User: A phenylalanine near the C-terminus of my target, peroxisomal-coenzyme A synthetase, lies against helix 2 of a minibinder.

The target sequence is: MHGVRDKQGRGLSGRLKELINRGGEKISPLEVDGALLAHPWVAEAVSFGAPDPKYGEVVAAAVVLKEGWEGAFEGADEAAKEAAAVESIREATGKVLSGFKVPGKGLLFVTKALPKGATGKVQRRHMPAAFLGDKA

The starting binder is: HRLKLKDLSPEQREELKKKVNKKIKKYDMKDPYAKNRIVYWLFRRGFELKEAYRILYQYIKEQ

Predicted complex (target, then binder):
């Protein structure tokens, strides 16, 4: 892969490098993003590969929720609402995707904003550093 | 089998609190991603997801 490039450093190999590789299963981030965005509370979604000792990578994602999503959780505290939102989104996504493509519990991040690159645009490459942090 | 805070001994809870408070200071909770990093760290240590959020919010409140 290193010695094979197009003029932007992408091409057929570049598209493969953008896939999430879970134990040899190639997972399209665009497919995962689309499934997450189908949930009525999800305003923005970006999936990405998270390092995993068993599979090399597993599916993770960050979502920004639409204003008013909390209305479904009358009486619950903030921690309960956020955990329940994660569970609802994972459940709905699992109805349309194979289980290994669904962002893992603990790897579906609810956030107020997605990180942006130097161009001011959301880029998938910036998600792991933003959400997984430094070394444990 | 995932943990709740009540499953820890008092000594283990105090150690956890010190570590979480250190992360709260390290990440500056005005950083929009700090919450997620700490919740992820707690989840990897074995806590239930709801409990990880509750631990974080409790210790932020105690600041």
């Amino acid at each position: 892969m290193h010695g094979v490039r197009d003029k932007q450093g992408r091409g057929l190999s570049g598209r493969l490098k953008e896939l999430i590789n879970r134990g040899g299963e190639k997972i399209s981030p665009l497919e995962v993003d689309g499934a997450l965005l189908a949930h009525p509370w999800v305003a923005e979604a970006v999936s990405f590969g998270a390092p995993d000792p068993k599979y090399g990578e597993v599916v993770a994602a960050a979502v920004v929720l639409k204003e008013g999503w909390e209305g479904a959780f009358e009486g619950a505290d903030e921690a309960a609402k956020e955990a329940a939102a994660v569970e609802s989104i994972r459940e709905a996504t699992g109805k349309v995707l194979s289980g290994f493509k669904v962002p893992g519990k603990g790897l579906l991040f609810v956030t107020k904003a997605l990180p942006k690159g130097a161009t001011g645009k959301v880029q998938r490459r910036h998600m792991p550093a933003a959400f997984l942090g430094d070394k444990a | 089998h995932r943990l709740k805070l009540k499953d820890l001994s008092p000594e283990q809870r105090e150690e956890l609190k010190k570590k979480v408070n250190k992360k709260i200071k390290k990440y500056d909770m005005k950083d929009p991603y700090a919450k997620n990093r700490i919740v992820y760290w707690l989840f990897r240590r074995g806590f239930e997801l709801k409990e990880a959020y509750r631990i974080l919010y409790q210790y932020i409140k105690e600041q």

In the first trial, binder Tyr57 on helix 3 touches target Glu78 and Ala79 and hydrogen-bonds to Glu82. Does Tyr57Arg weaken binding?

Model: All structures and outcomes here come from comparing computed models, not from measurement. No, it is predicted to strengthen binding. Arg57 forms a salt bridge with target Glu82, and its positive charge probably suits this acidic patch. The variant becomes the current lead.

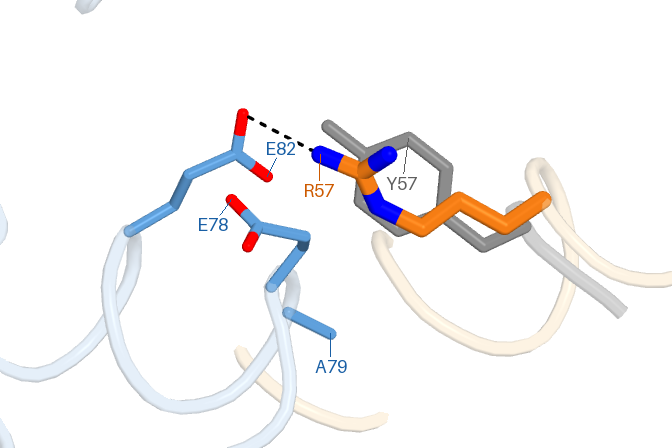
Tyr57Arg near target Glu78, Ala79 and Glu82, with the old side chain gray, the new one orange and the target blue. Only one of the repeated predictions is pictured each time, with dashes for its possible hydrogen bonds; some don't hold up in repeat predictions, and the text doesn't count them.

User: Binder Arg37 on helix 2 hydrogen-bonds to the target's Ala130 backbone, Arg44 touches target Lys135, and Arg57 has that salt bridge. Is Arg37Lys/Arg44Lys/Arg57His better or worse than the current lead?

Model: Worse; predicted binding drops. Lys37 lacks the backbone bond, Lys44 only grazes the target, and His57 trades the salt bridge for a hydrogen bond. Any of these could contribute.

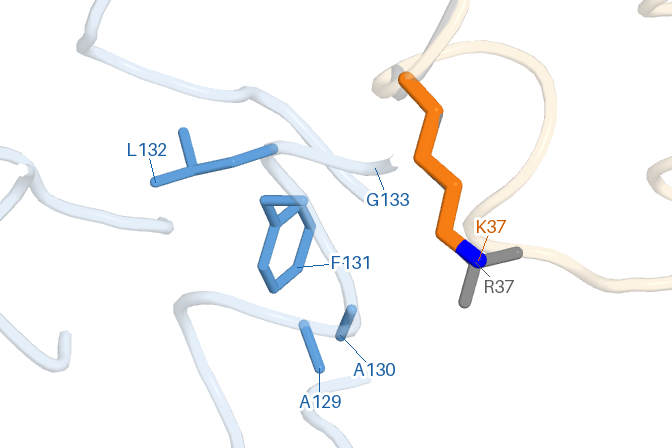
Arg37Lys beside target Ala129 through Gly133.

User: Binder Tyr33 rests against target Leu114, Pro115, Ala130 and Phe131. Binder Asn36 touches target Phe109 and Phe131 and bonds to the Val110 backbone. How does Tyr33Ile/Asn36Gly/Arg57Lys compare?

Model: It probably underperforms the current lead by far. No reliable binding pose emerges, so the new contacts are unknown.

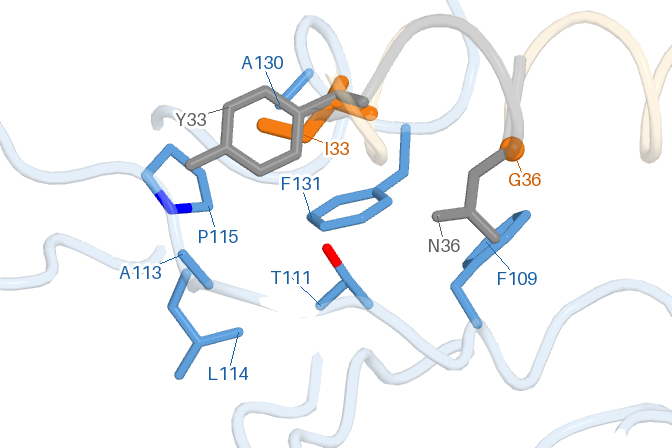
Tyr33Ile/Asn36Gly laid onto the earlier pose, near target Phe109, Pro115 and Phe131.

User: Does Asn36Leu/Arg37Gln/Arg44Lys reduce binding? It replaces both side chains that bond to the target's backbone, plus the one touching target Lys135.

Model: Yes, predicted binding falls sharply, with no dependable placement. Leucine's side chain cannot hydrogen-bond and glutamine is shorter than arginine, but their effects cannot be separated.

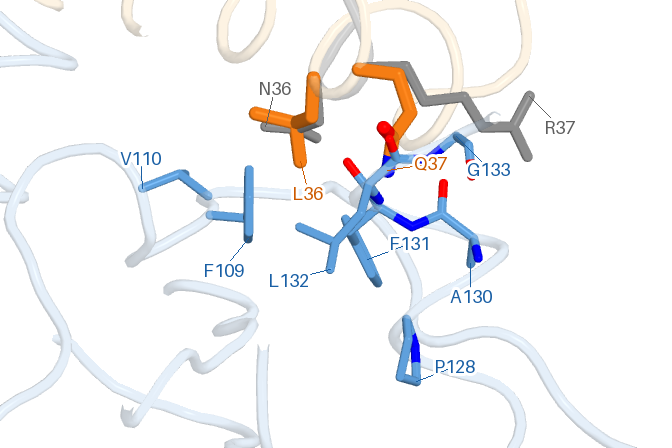
Asn36Leu/Arg37Gln overlaid on the earlier pose, near target Val110, Ala130 and Phe131.

User: Binder Lys50 on helix 3 lies against target Ala80 and Ala83. What happens with Lys50Tyr?

Model: Binding probably deteriorates greatly. The modelled complex is too uncertain to show why.

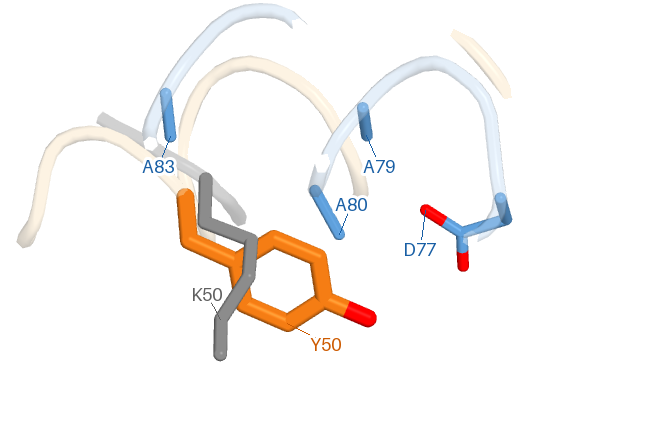
Lys50Tyr near target Asp77, Ala79, Ala80 and Ala83.

User: Does Phe43Tyr/Lys50Tyr/Leu56Val weaken binding? Besides Lys50, it changes binder Phe43, which touches target Lys105 and Gly106, and Leu56, which has no lasting target contact.

Model: No, it is predicted to strengthen binding, and all three mutations enter the current lead. Tyr43 keeps the same neighbours, Val56 stays off the target, and Tyr50 hydrogen-bonds to target Asp77 while covering Ala79 and Ala80. Since Lys50Tyr alone fares badly, its effect seems to depend on its companions, though the contacts do not explain how.

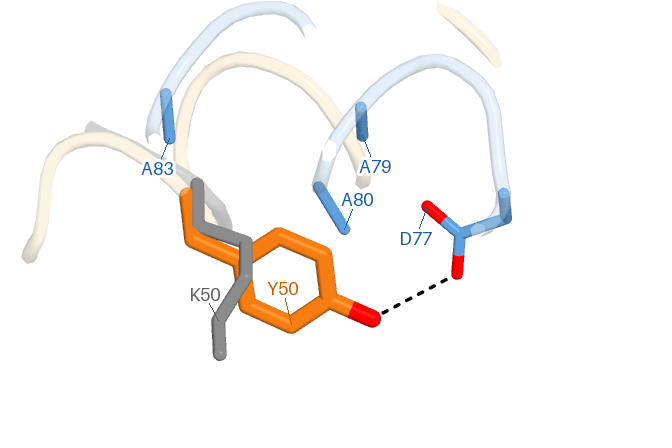
Lys50Tyr with target Asp77, Ala79, Ala80 and Ala83.

User: Binder Lys6 and Met29 sit in loops without steady target contacts, while Asn36 bonds to target Val110. Is Lys6Glu/Met29Leu/Asn36His better or worse?

Model: Better; predicted binding improves, and all three carry forward. His36 touches target Phe109, Thr111 and Phe131 and hydrogen-bonds to Thr111. A polar ring plausibly suits this mix of aromatic and polar groups, although the loop mutations may contribute.

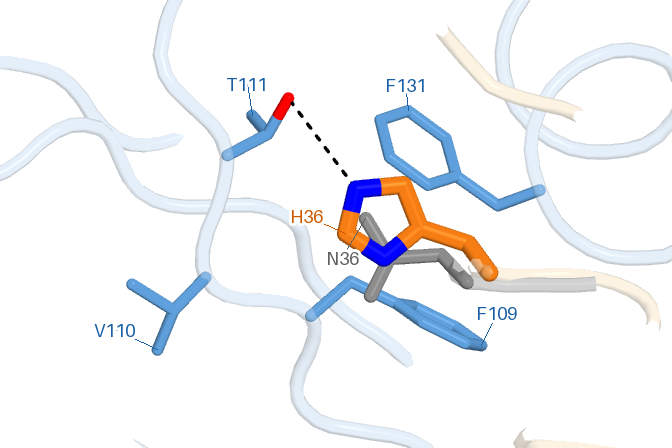
Asn36His among target Phe109, Val110, Thr111 and Phe131.

User: Binder His1 makes no stable contact with the target. How does His1Gln compare?

Model: It probably matches the current lead, which stays unchanged. Gln1 is also outside the interface.

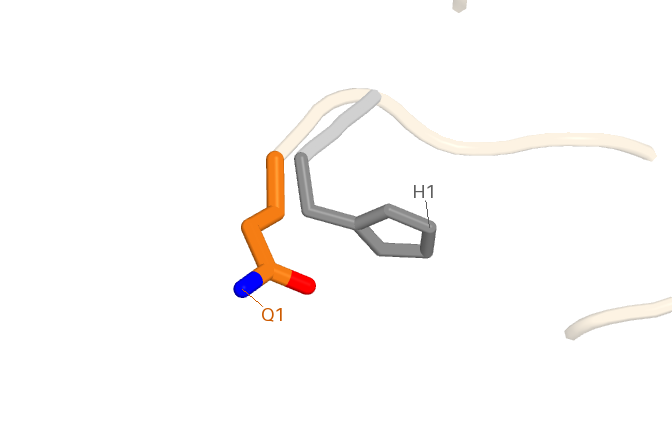
His1Gln, with no target residue close enough to draw.

User: Binder Tyr33 now bonds to the target's Ala113 backbone and covers Pro115, Ala130 and Phe131. Binder Tyr43 touches target Lys105 and Gly106, while binder Lys26 has no steady partner. Does Lys26Leu/Tyr33Gly/Tyr43Phe reduce binding?

Model: Yes, a large reduction is predicted. Gly33 only brushes the target, Phe43 retains just target Gly106, and Leu26 stays unengaged. Losing the ring at position 33 is a likely cause, though it is not isolated.

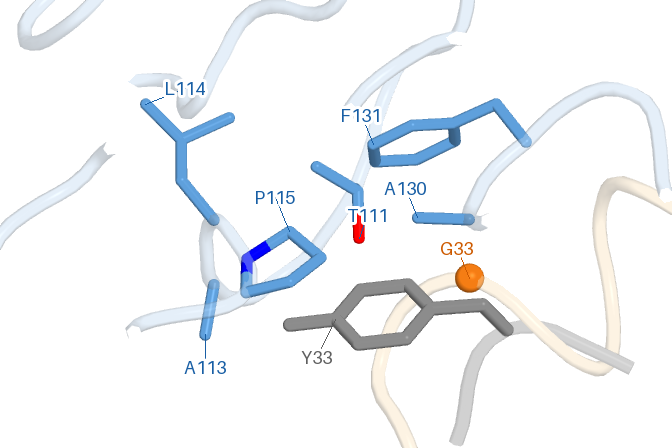
Tyr33Gly near target Ala113, Pro115, Ala130 and Phe131.

User: What happens with Tyr33Asn/His36Gly/Tyr50Ala? The old binder rings meet target Pro115, Phe109 and Asp77, respectively.

Model: Binding probably deteriorates severely, and no trustworthy pose appears. Removing three rings may strip away too much contact surface.

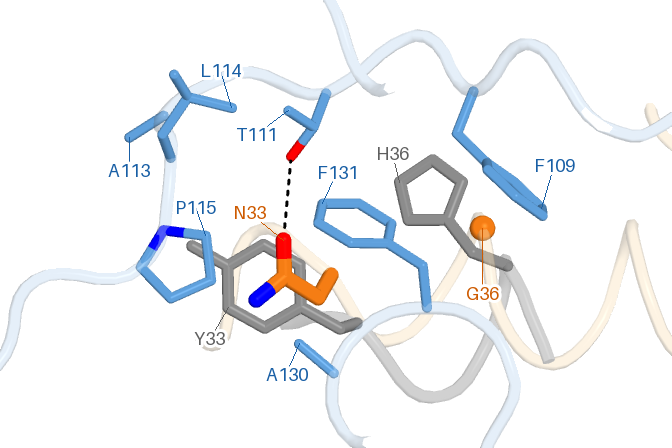
Tyr33Asn/His36Gly near target Phe109, Thr111, Pro115 and Phe131.

User: Does Tyr33Asn/His36Gly/Tyr50Lys, which alters the same contacts, weaken binding?

Model: Yes, greatly, according to the prediction, and the pose is again unresolved. Restoring the binder's original Lys50 does not rescue the other two mutations.

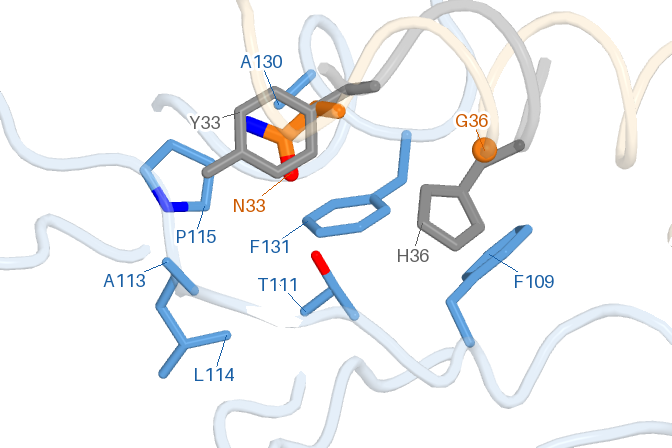
Tyr33Asn/His36Gly beside target Phe109, Ala113, Pro115 and Phe131.

User: Binder Tyr33, Arg37 and Tyr50 hydrogen-bond to target Ala113, Ala130 and Asp77, respectively. Is Tyr33Phe/Arg37Lys/Tyr50Asn better or worse?

Model: Far worse; predicted binding drops, leaving no credible arrangement. Even conservative swaps remove bonding groups, here a hydroxyl and a guanidinium, but Tyr50Asn could also be responsible.

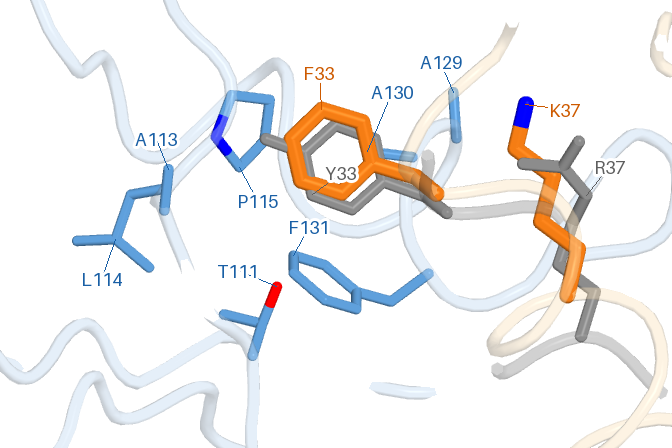
Tyr33Phe/Arg37Lys near target Ala113, Pro115, Ala130 and Phe131.

User: Binder Lys35 on helix 2 now only grazes target Glu82. How does Lys35Tyr compare?

Model: It probably outperforms the current lead, and replaces it. Tyr35 lies against target Glu82 and hydrogen-bonds to it, suggesting that a seated ring serves better than a loosely held charge. Elsewhere, binder Tyr50 gains target Ala83, while some contacts lapse, including binder His36's bond to target Thr111.

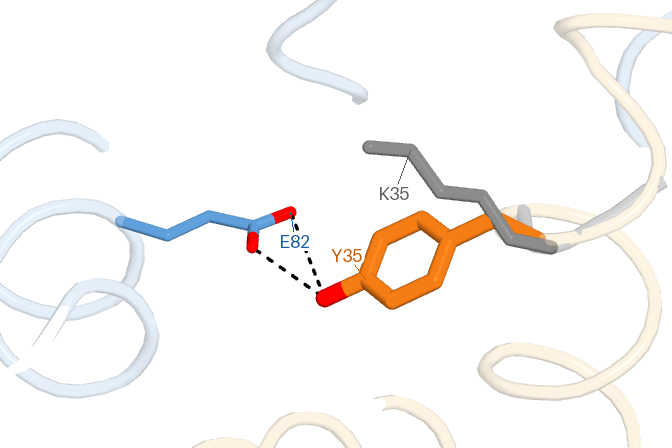
Lys35Tyr beside target Glu82.

User: Binder Leu49 on helix 3 leans on target Lys105. Does Leu49Ser reduce binding?

Model: Yes, a steep reduction is expected, with no settled pose. Serine may be too small and polar to cover the lysine's hydrocarbon stem or support the binder's fold.

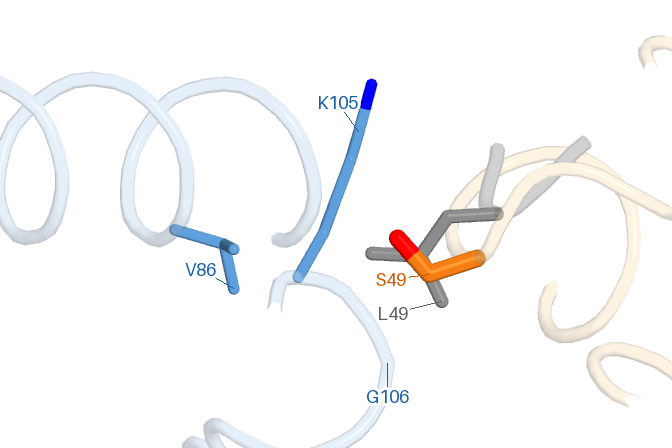
Leu49Ser laid onto the earlier pose, near target Val86, Lys105 and Gly106.

User: Binder Tyr40 contacts target Leu107 and Leu132. What happens with Tyr40Pro?

Model: Binding probably deteriorates sharply, and the binder cannot be placed reliably. Proline removes the ring from these hydrophobic neighbours and may also distort helix 2.

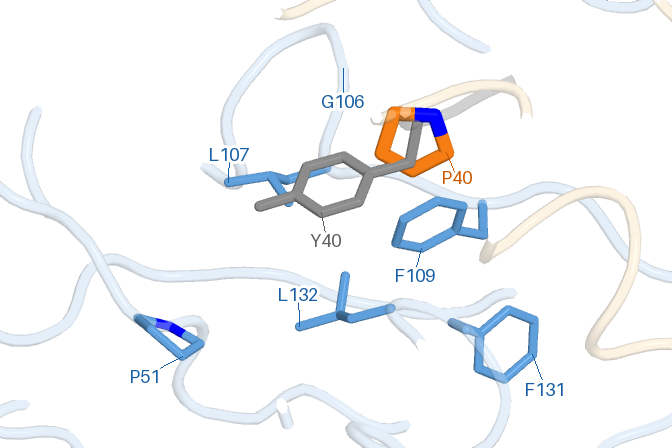
Tyr40Pro overlaid on the earlier pose, near target Leu107, Phe109 and Leu132.

User: Binder His36 touches target Phe109, Thr111 and Phe131, and now bonds to the Val110 backbone. Does His36Thr weaken binding?

Model: Yes, it is predicted to weaken it greatly. Thr36 keeps the backbone bond but loses target Thr111. Binder Tyr33 also loses its bond to target Ala113, and binder Arg37 its packing against target Ala130 and Phe131. The short, branched side chain may change how helix 2 sits.

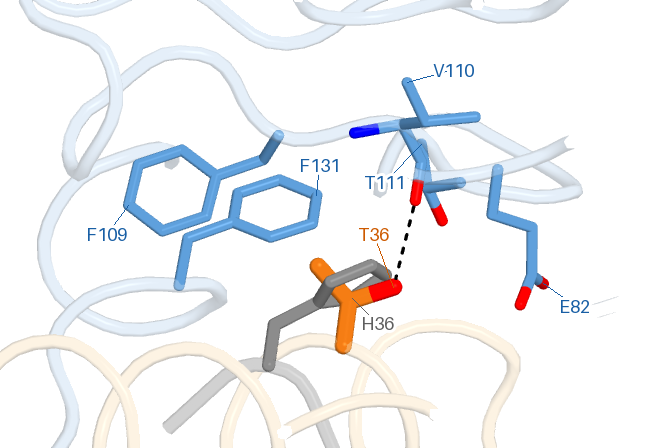
His36Thr among target Phe109, Val110, Thr111 and Phe131.

User: Binder Arg37 bonds to the backbone of target Ala129 and Ala130 and lies along Phe131 through Gly133. Is Arg37Ser better or worse?

Model: Much worse; predicted binding drops and no convincing complex forms. Serine is probably too short to reach that backbone.

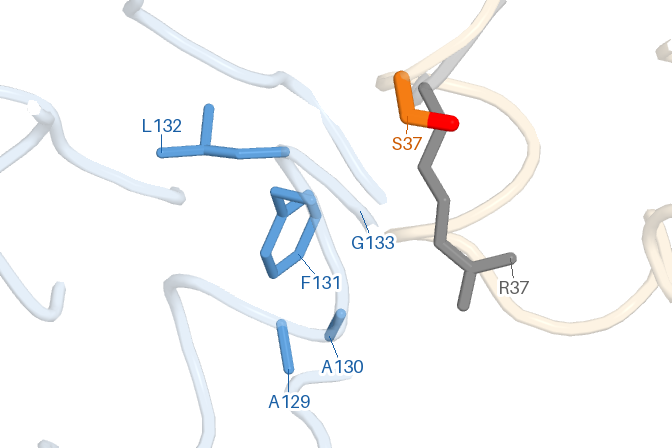
Arg37Ser laid onto the earlier pose, beside target Ala129 through Gly133.

User: Binder Lys26 on helix 1 pairs with target Asp134 in the starting design but has no persistent contact now. How does Lys26Arg compare?

Model: It probably matches the current lead and is not kept. Arg26 finds no lasting partner either.

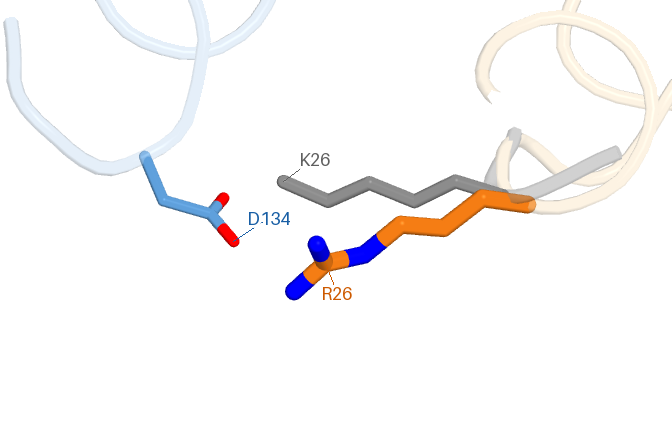
Lys26Arg near target Asp134.

User: Which design comes out best overall?

Model: The one carrying Lys6Glu/Met29Leu/Lys35Tyr/Asn36His/Phe43Tyr/Lys50Tyr/Leu56Val/Tyr57Arg. It is predicted to bind far better than the start, with a confidently modelled interface.

Its sequence is: HRLKLEDLSPEQREELKKKVNKKIKKYDLKDPYAYHRIVYWLYRRGFELYEAYRIVRQYIKEQ

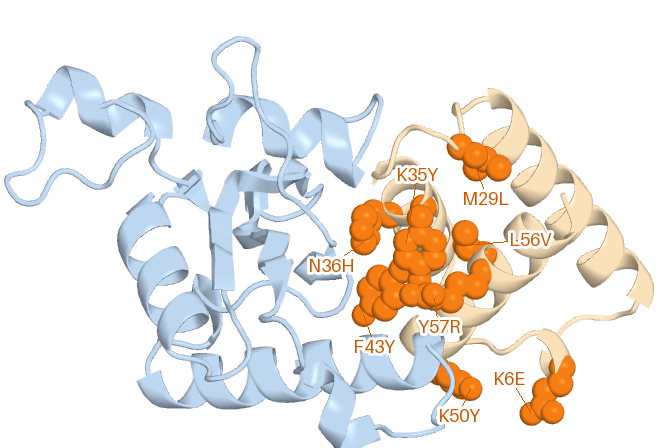
The final complex, with the target pale blue, the binder pale orange and side chains that differ from the start as orange spheres.

User: What does this target want from a binder?

Model: On binder helix 2, the predictions favor side chains that both pack around target Phe131 and hydrogen-bond to the nearby backbone: Tyr33, His36 and Arg37. Single mutations support positions 36 and 37, whereas the case for Tyr33 rests on combined ones. They also favor hydrophobic bulk at binder Tyr40, against target Leu107 and Leu132, and at binder Leu49, against target Lys105.

Along the target's acidic helix, they favor binder Arg57 for a salt bridge and Tyr35 for packing and a hydrogen bond, both with target Glu82. Binder Tyr50 reaches target Asp77 but is favored only alongside Phe43Tyr/Leu56Val.

They argue against shrinking binder positions 33, 36, 37 or 49 and against proline at 40, while mild swaps at 1 and 26 appear to change little.